The target is a TIGR02450 family Trp-rich protein from Gammaproteobacteria.

Target sequence: MHQINPNKLLLSKWTSTSPQYKEKHFIVTKLIRDEEETVIECVLEAVINKNQHTTPWQVLKSSDNWQQGWK

Starting antibody Fv, with heavy (H:) and light (L:) chains each numbered sequentially: VH: QVQLQQSGADLVRPGASVKLSCTASGFTITNYDMHWVKQRPEQGLEWIGRIVPRSGETKYAPKFQDKATLTADTSSNTAYLQLSSLTSEDTAVYYCGRGYFITSWGQGTTLTVSS VL: DIVMTQSQKLMSTSVGDRVSITCKASQIISNNLAWYQQKPGQSPKPLIYLADIRYTGVPDRFTGSGSGTDFTLTINNVQSDDLADYFCLQFYSEPWTFGAGTKLELK

This is the structural model for those sequences.
């Protein structure tokens, strides 16, 4: 389980341990906030094809599925 | 506010094709995976597939591989589900959804396939 | 394909009770499980995602638990408004699969 400050996720680099569409390496390109300025989602952009997947930021806490950095 | 507005109910004949639409407001579909789900009383909810609108890349559940075609038009912020060679087994409610998992659902489109 | 089994198809309960609805995966799915509520004539509404995180606006009497293969949705202090179908979704591996659902009815 990763320790994450979601307010510092922008431009962070991530590696999927179970790649789909050959998408292994990602950059967080956007944070989505609620009306109280709390981060709820982030946009993961795949390096290989630039596909964008908006996801609840808590998905990245799972060390089974995600590694911080490009590994 | 996030909304997914689906096309209206349709009554079609066996053997025909139909194209269902799902128009987004309050967000751009370019940033989201878009999903389609079939619901029938006896068979429950079945995931048809998803599309990545930015690239047009798709994945289908195996049972829908030869039945369904997913497309997206980012300029109109609309996702589409086309169903071909319709049979009575295609009579169902069809939902669109968005997200990494399905976090928002459209209102559903009832499709009736009848002679 | 990953099979999601909700062994309880129908549950009868009373207002104020505590109810647990189970969902079992045929293989390990980590915490990639969501719970949905669906009332007749309506689209599904998200309740819980990542096994135990409540979706925005969901009352705290709804709780999710479990990981791996065994998951539970617990409804504390059941209200009459909770009469609905409840189903799980695994989003670990495509094709995504749903449980068959558990209908909650009040006595």
């Amino acid at each position: 389980m990763h320790q994450i400050n979601p307010n510092k996720l922008l431009l962070s680099k991530w590696t999927s341990t179970s790649p789909q569409y050959k998408e292994k390496h990602f950059i967080v390109t956007k944070l989505i906030r609620d009306e109280e300025e709390t981060v709820i989602e982030c946009v993961l952009e795949a390096v290989i094809n630039k596909n964008q997947h908006t996801t609840p930021w808590q998905v990245l806490k799972s060390s089974d599925n995600w590694q911080q950095g490009w590994k | 506010q996030v909304q997914l507005q689906q096309s209206g109910a349709d009554l079609v004949r066996p053997g025909a094709s139909v194209k269902l639409s799902c128009t987004a407001s309050g967000f751009t579909i370019t940033n989201y995976d878009m999903h389609w789900v079939k619901q029938r009383p006896e068979q429950g909810l079945e995931w048809i597939g998803r599309i990545v609108p930015r690239s047009g890349e798709t994945k289908y559940a195996p049972k829908f591989q030869d039945k369904a075609t997913l497309t997206a038009d980012t300029s109109s912020n609309t996702a589409y589900l086309q169903l071909s060679s319709l049979t009575s087994e295609d009579t169902a409610v069809y939902y669109c959804g968005r997200g990494y998992f399905i976090t928002s659902w459209g209102q559903g489109t009832t499709l009736t396939v009848s002679s | 394909d990953i099979v999601m089994t909700q062994s309880q198809k129908l549950m009868s309960t009373s207002v104020g009770d505590r109810v647990s609805i189970t969902c079992k995966a045929s293989q390990i799915i980590s915490n990639n499980l969501a719970w949905y509520q669906q009332k007749p004539g309506q689209s599904p509404k998200p309740l819980i995602y990542l096994a135990d995180i409540r979706y925005t606006g969901v009352p705290d009497r709804f709780t999710g638990s479990g990981s791996g293969t065994d998951f539970t949705l617990t409804i504390n202090n059941v209200q009459s408004d909770d009469l609905a179908d409840y189903f799980c979704l695994q989003f670990y591996s495509e094709p995504w699969t749903f449980g068959a659902g558990t209908k909650l009815e009040l006595k």

All structures and binding effects described here are computer predictions, not laboratory measurements.

In CDR-H2, H:V52 rests against target Y21, N51 and H53, while H:R54 lies along K50 and Q52 and hydrogen-bonds to the K50 backbone. If you tried H:V52S with H:R54G, what predicted outcome for binding would you anticipate? A decline. Serine keeps Y21 and hydrogen-bonds to N51, but glycine only grazes N51. Shrinking both side chains probably leaves this patch poorly covered.

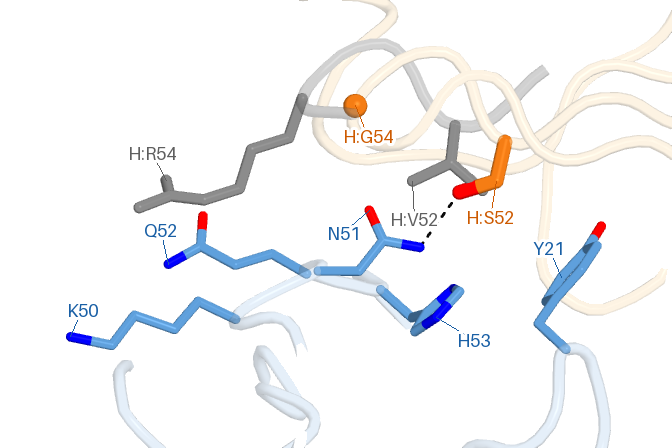
H:V52S and H:R54G near target Y21 and K50 to H53, with old side chains gray, new ones orange and target residues blue. Here and below, any dashes link polar atoms that lie close in one sampled model; the text goes by what most predictions agree on, which may be fewer bonds.

H:G99 in CDR-H3 just brushes target T54, and L:L50 in CDR-L2 sits against Q58 and V59. Is modelled complex formation favoured or disfavoured by H:G99D with L:L50D? Strongly disfavoured. No reliable pose emerges, so new contacts cannot be read. Burying a carboxylate at either site could be costly.

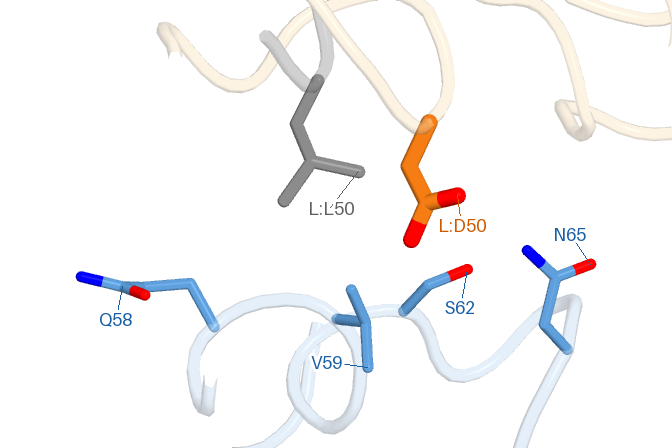
L:L50D with target Q58, V59, S62 and N65.

The backbone of H:N31 in CDR-H1 hydrogen-bonds to target T54, while L:N31 in CDR-L1 grazes N65. Does the H:N31T, L:N31K variant lose predicted affinity? No, affinity is about preserved, and the parent sequence stays. Threonine adds contact with Q52 and a hydrogen bond to T54, while lysine finds no stable partner. The backbone bonds survive, which may explain the tolerance.

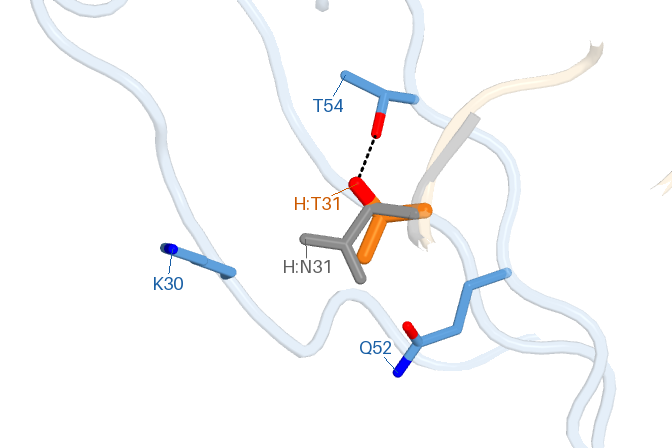
H:N31T with target K30, Q52 and T54.

H:R54 engages target K50 and Q52, and H:K59, also in CDR-H2, leans on Y21. What would you expect H:R54D with H:K59Y to do to predicted binding? Weaken it. Tyrosine still meets Y21, but aspartate makes no lasting contact, and H:R50 lets go of Q20 and Y21. Aspartate is probably too short to replace arginine, though either mutation could contribute.

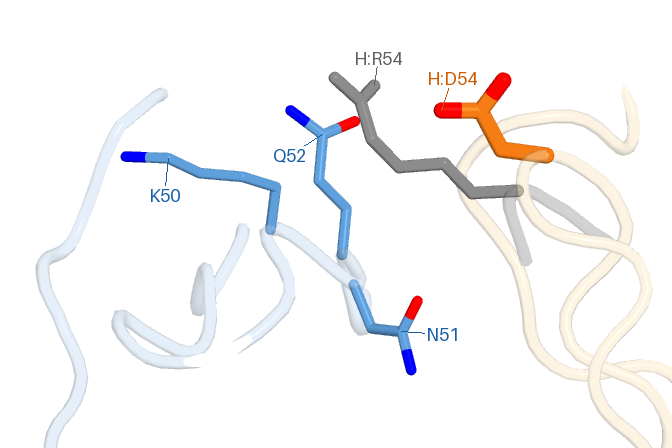
H:R54D with target K50, N51 and Q52.

H:R54 bonds to the target's K50 backbone, and H:G99 lies at the edge of T54. Do H:R54Y and H:G99S favour or disfavour the modelled complex? They disfavour it. Serine gains a hydrogen bond to the T54 backbone. Tyrosine touches K50 but loses the backbone bond and Q52, and other contacts with Q20, Y21 and H53 lapse. Bulk alone does not seem to substitute for arginine's hydrogen bonding.

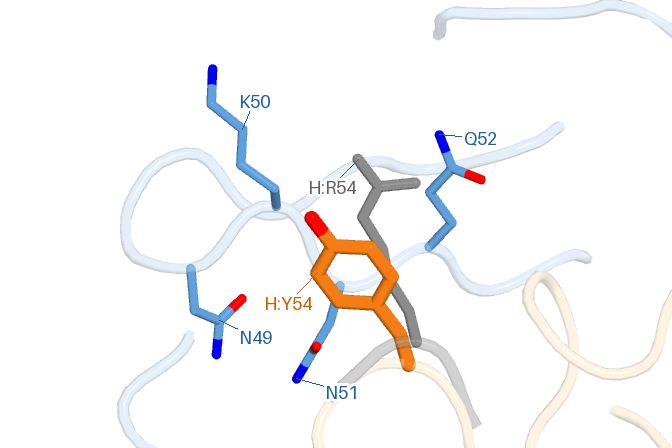
H:R54Y with target N49, K50, N51 and Q52.

H:T103 in CDR-H3 has no consistent contact with the target. Does the H:T103N variant lose predicted affinity? No, it gains affinity and becomes the parent sequence. Asparagine hydrogen-bonds to target E41, and H:Y100 gains contact with P56, although H:D33 no longer presses on H53. The amide probably reaches a carboxylate that the shorter threonine could not.

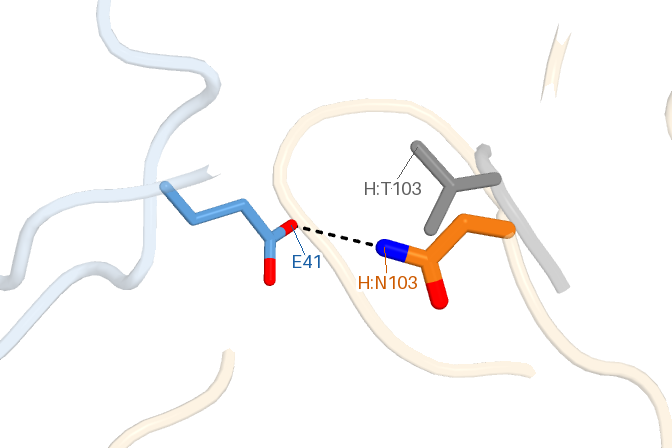
H:T103N with target E41.

In this parent sequence, H:V52 touches target N51 and H53, and H:R54 hydrogen-bonds to both Q52 and the K50 backbone. If you tried H:V52I with H:R54G, how would predicted binding respond? It would decline. Isoleucine keeps valine's partners, whereas glycine has none. Despite new hydrogen bonds to E41 and N65 elsewhere, removing the arginine is the likelier cause.

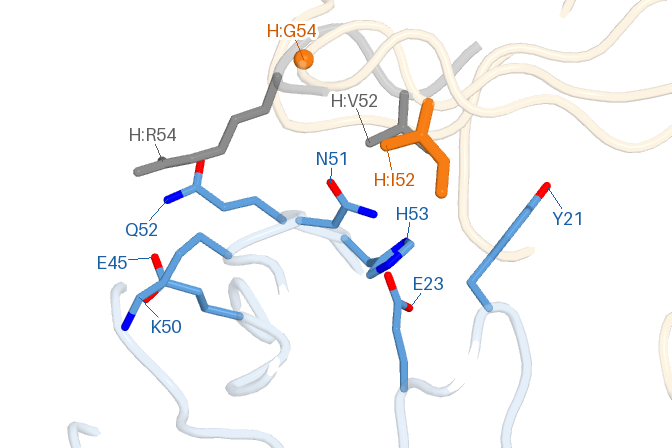
H:V52I and H:R54G with target Y21, E23, E45 and K50 to H53.

H:Y32 in CDR-H1 lies against target T54, and L:L50 against Q58 and V59. Is modelled complex formation favoured or disfavoured by H:Y32F with L:L50Y? Strongly disfavoured. The design has no dependable pose. One mutation removes a hydroxyl and the other adds a bulky ring, and this pair alone cannot separate their effects.

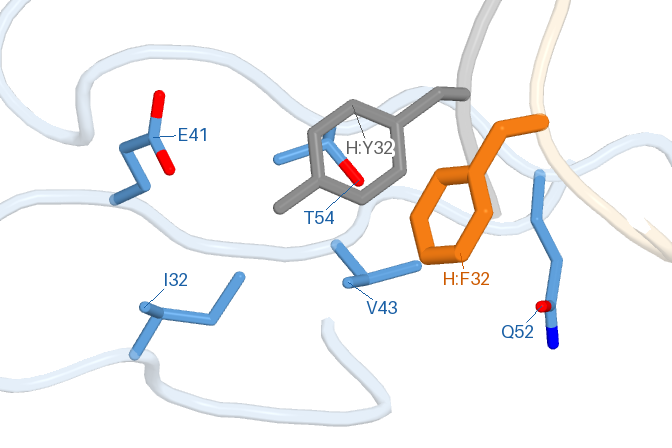
H:Y32F with target I32, E41, V43, Q52 and T54.

The framework residue L:Y49 covers target P56, next to L:L50 on Q58 and V59. Does the L:Y49V, L:L50Y variant lose predicted affinity? Yes, a great deal. The antibody adopts a different pose, with valine still on P56 and the new tyrosine on V59 and N65. The altered pair may no longer fit the Q58–V59 helix in the original orientation.

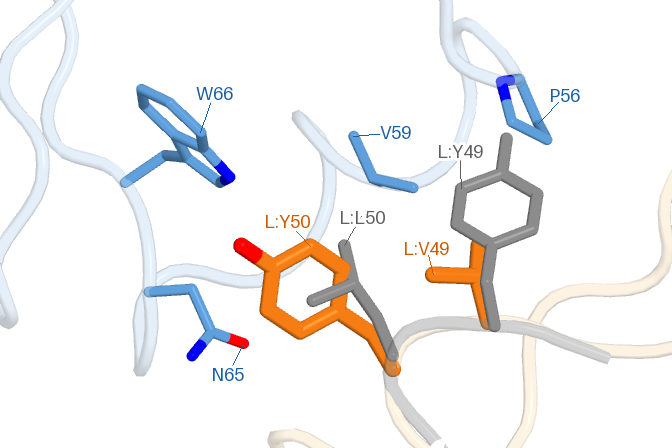
L:L50Y and L:Y49V with target P56, V59, N65 and W66, the old binder overlaid on the new pose.

L:L50 offers target Q58 and V59 a compact, nonpolar side chain. What outcome for predicted binding would you anticipate from L:L50Y alone? A large decline. Tyrosine leaves Q58, touches V59, S62 and N65, and hydrogen-bonds to W66. The heavy chain gains some contacts but loses others with K50, H53 and P56. The ring probably disturbs the wider fit, and this mutation could by itself explain the previous two outcomes.

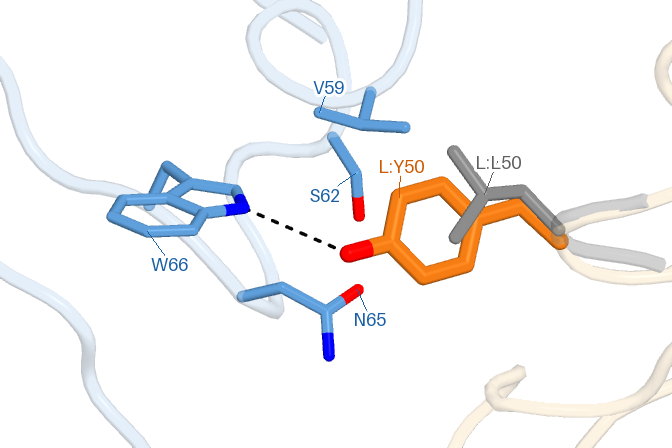
L:L50Y with target V59, S62, N65 and W66.

H:N31 holds target T54 through its backbone. H:E57 in CDR-H2 touches Y21 and hydrogen-bonds to N51, but lies near the like-charged E23. Do H:N31S and H:E57D favour or disfavour the modelled complex? They favour it, and both join the parent sequence. Serine keeps the backbone bonds and adds contact with Q52. Aspartate retains glutamate's partners and remains near E23. The smaller side chains may fit more neatly, but neither can be credited alone.

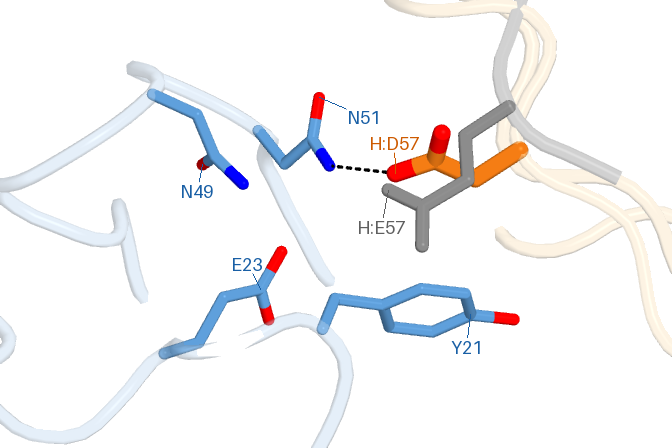
H:E57D with target Y21, E23, N49 and N51.

In CDR-H2, H:R50 hydrogen-bonds to target Q20 and Y21 and leans on the Y21 ring, while H:S55 hydrogen-bonds to N51. Does the H:R50F, H:S55Y variant lose predicted affinity? Yes, by a large margin. Phenylalanine touches Y21 and tyrosine touches K50, but those hydrogen bonds vanish and H:V52 loses Y21. Aromatic contact seems a poor exchange for polar bonds here.

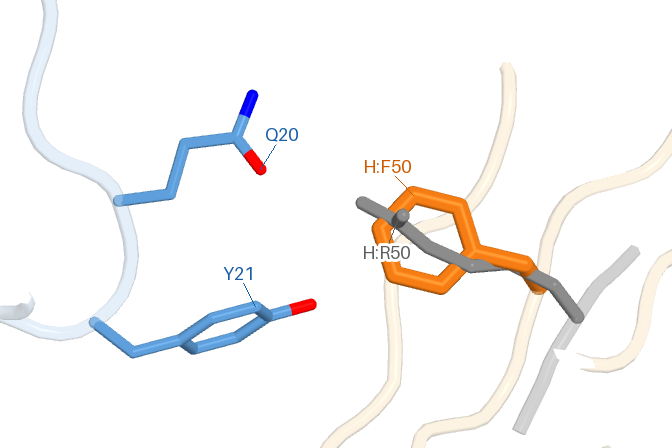
H:R50F with target Q20 and Y21.

H:F101 in CDR-H3 rests on target P56, and L:E94 in CDR-L3 has no regular partner. If you tried H:F101I with L:E94D, what would you expect of predicted binding? An improvement, and both mutations enter the parent sequence. Isoleucine only skims P56, and aspartate only skims Q20. H:D33 settles against H53 and H:Y100 makes a backbone hydrogen bond with T54, while H:R50 loses Y21. The mutated residues' own contacts do not explain the gain, which may be indirect.

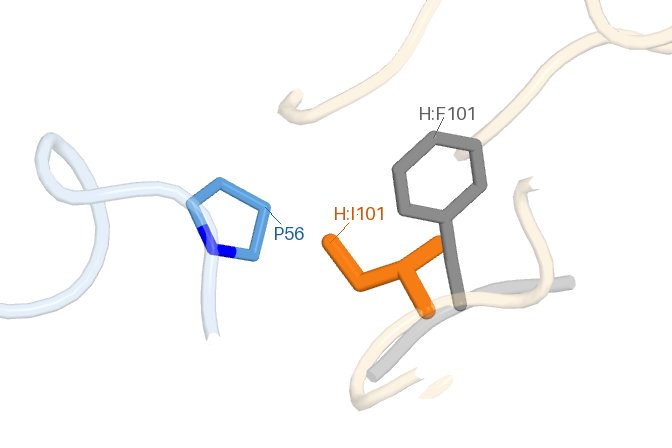
H:F101I with target P56.

H:V52 nestles among target Y21, N51 and H53, while H:T58 in the same loop grazes Y21. Is modelled complex formation favoured or disfavoured by H:V52Q with H:T58L? Disfavoured. Glutamine keeps N51 and H53 and bonds to the Q52 backbone, but gives up Y21, which leucine hardly reaches. H:Y100 also loses P56. Several new hydrogen bonds appear, so the lost nonpolar contacts may matter more.

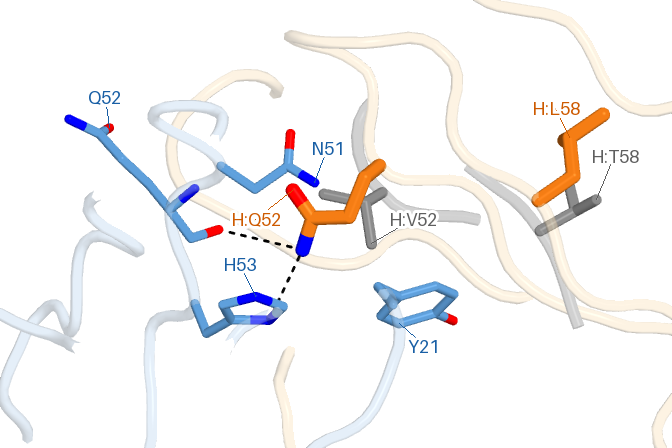
H:V52Q and H:T58L with target Y21, N51, Q52 and H53.

L:T56 in CDR-L2 makes only glancing contact with target D34 and I40. Does the L:T56I variant lose predicted affinity? No, affinity is essentially unchanged, and the mutation is not kept. Isoleucine settles against I40, but this nonpolar contact is probably too peripheral to matter.

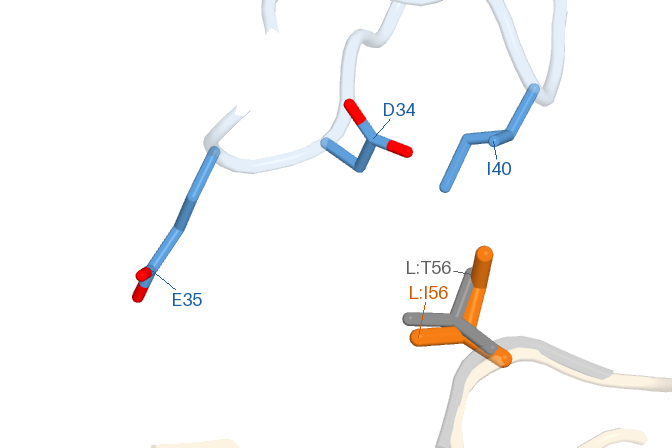
L:T56I with target D34, E35 and I40.

H:Y100 in CDR-H3 forms a backbone hydrogen bond with target T54 and spreads over T55, P56 and V59. What predicted outcome for binding would you anticipate from H:Y100N? A decline. Asparagine keeps the backbone bond and T55 but loses P56 and V59, and H:R54 loses its salt bridge to E45 and its hydrogen bond to Q52. The ring probably covers a nonpolar patch that a small amide cannot.

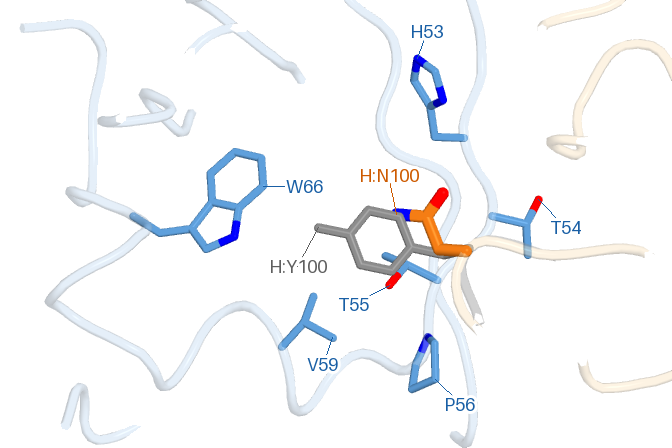
H:Y100N with target H53, T54, T55, P56, V59 and W66.

The best design carries H:N31S, H:E57D, H:F101I, H:T103N and L:E94D. It is predicted to bind far better than the starting antibody, with a confidently modelled interface.

Final sequence: VH: QVQLQQSGADLVRPGASVKLSCTASGFTITSYDMHWVKQRPEQGLEWIGRIVPRSGDTKYAPKFQDKATLTADTSSNTAYLQLSSLTSEDTAVYYCGRGYIINSWGQGTTLTVSS VL: DIVMTQSQKLMSTSVGDRVSITCKASQIISNNLAWYQQKPGQSPKPLIYLADIRYTGVPDRFTGSGSGTDFTLTINNVQSDDLADYFCLQFYSDPWTFGAGTKLELK

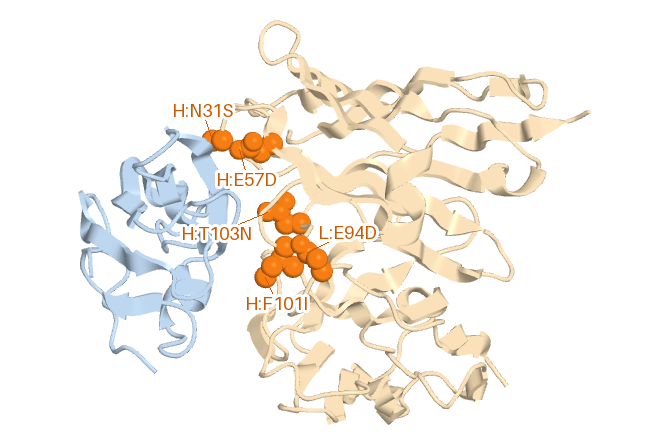
The final complex, with the target pale blue, the binder pale orange and side chains that differ from the start as orange spheres.

The predictions favour a binder that grips the target's K50–P56 strand and the helix just after it. Backbone hydrogen bonds from H:S31 and H:Y100 hold T54, flanked by H:Y32 on T54 and H:D33 on H53. Position H:31 accepts small polar residues, whereas H:100 does better with a ring that spans P56 and V59. Leucine at L:50 suits Q58 and V59, supported by L:Y49 on P56 and L:I53 on Q58, and asparagine at H:103 supplies a donor for E41.

In CDR-H2, the predictions favour arginine at H:54 for E45, K50 and Q52, compact valine at H:52, arginine at H:50 for Q20, and short hydrogen-bonding residues at H:55 and H:57 for N51. Much of this evidence comes from paired mutations, so the individual preferences are less certain.

The clearest things to avoid are tyrosine at L:50 and asparagine at H:100. Designs that replace either arginine, or put aspartate at both H:99 and L:50, also fare worse in the predictions, and an added contact is no guarantee of a gain, whether it lies at the rim or displaces existing ones.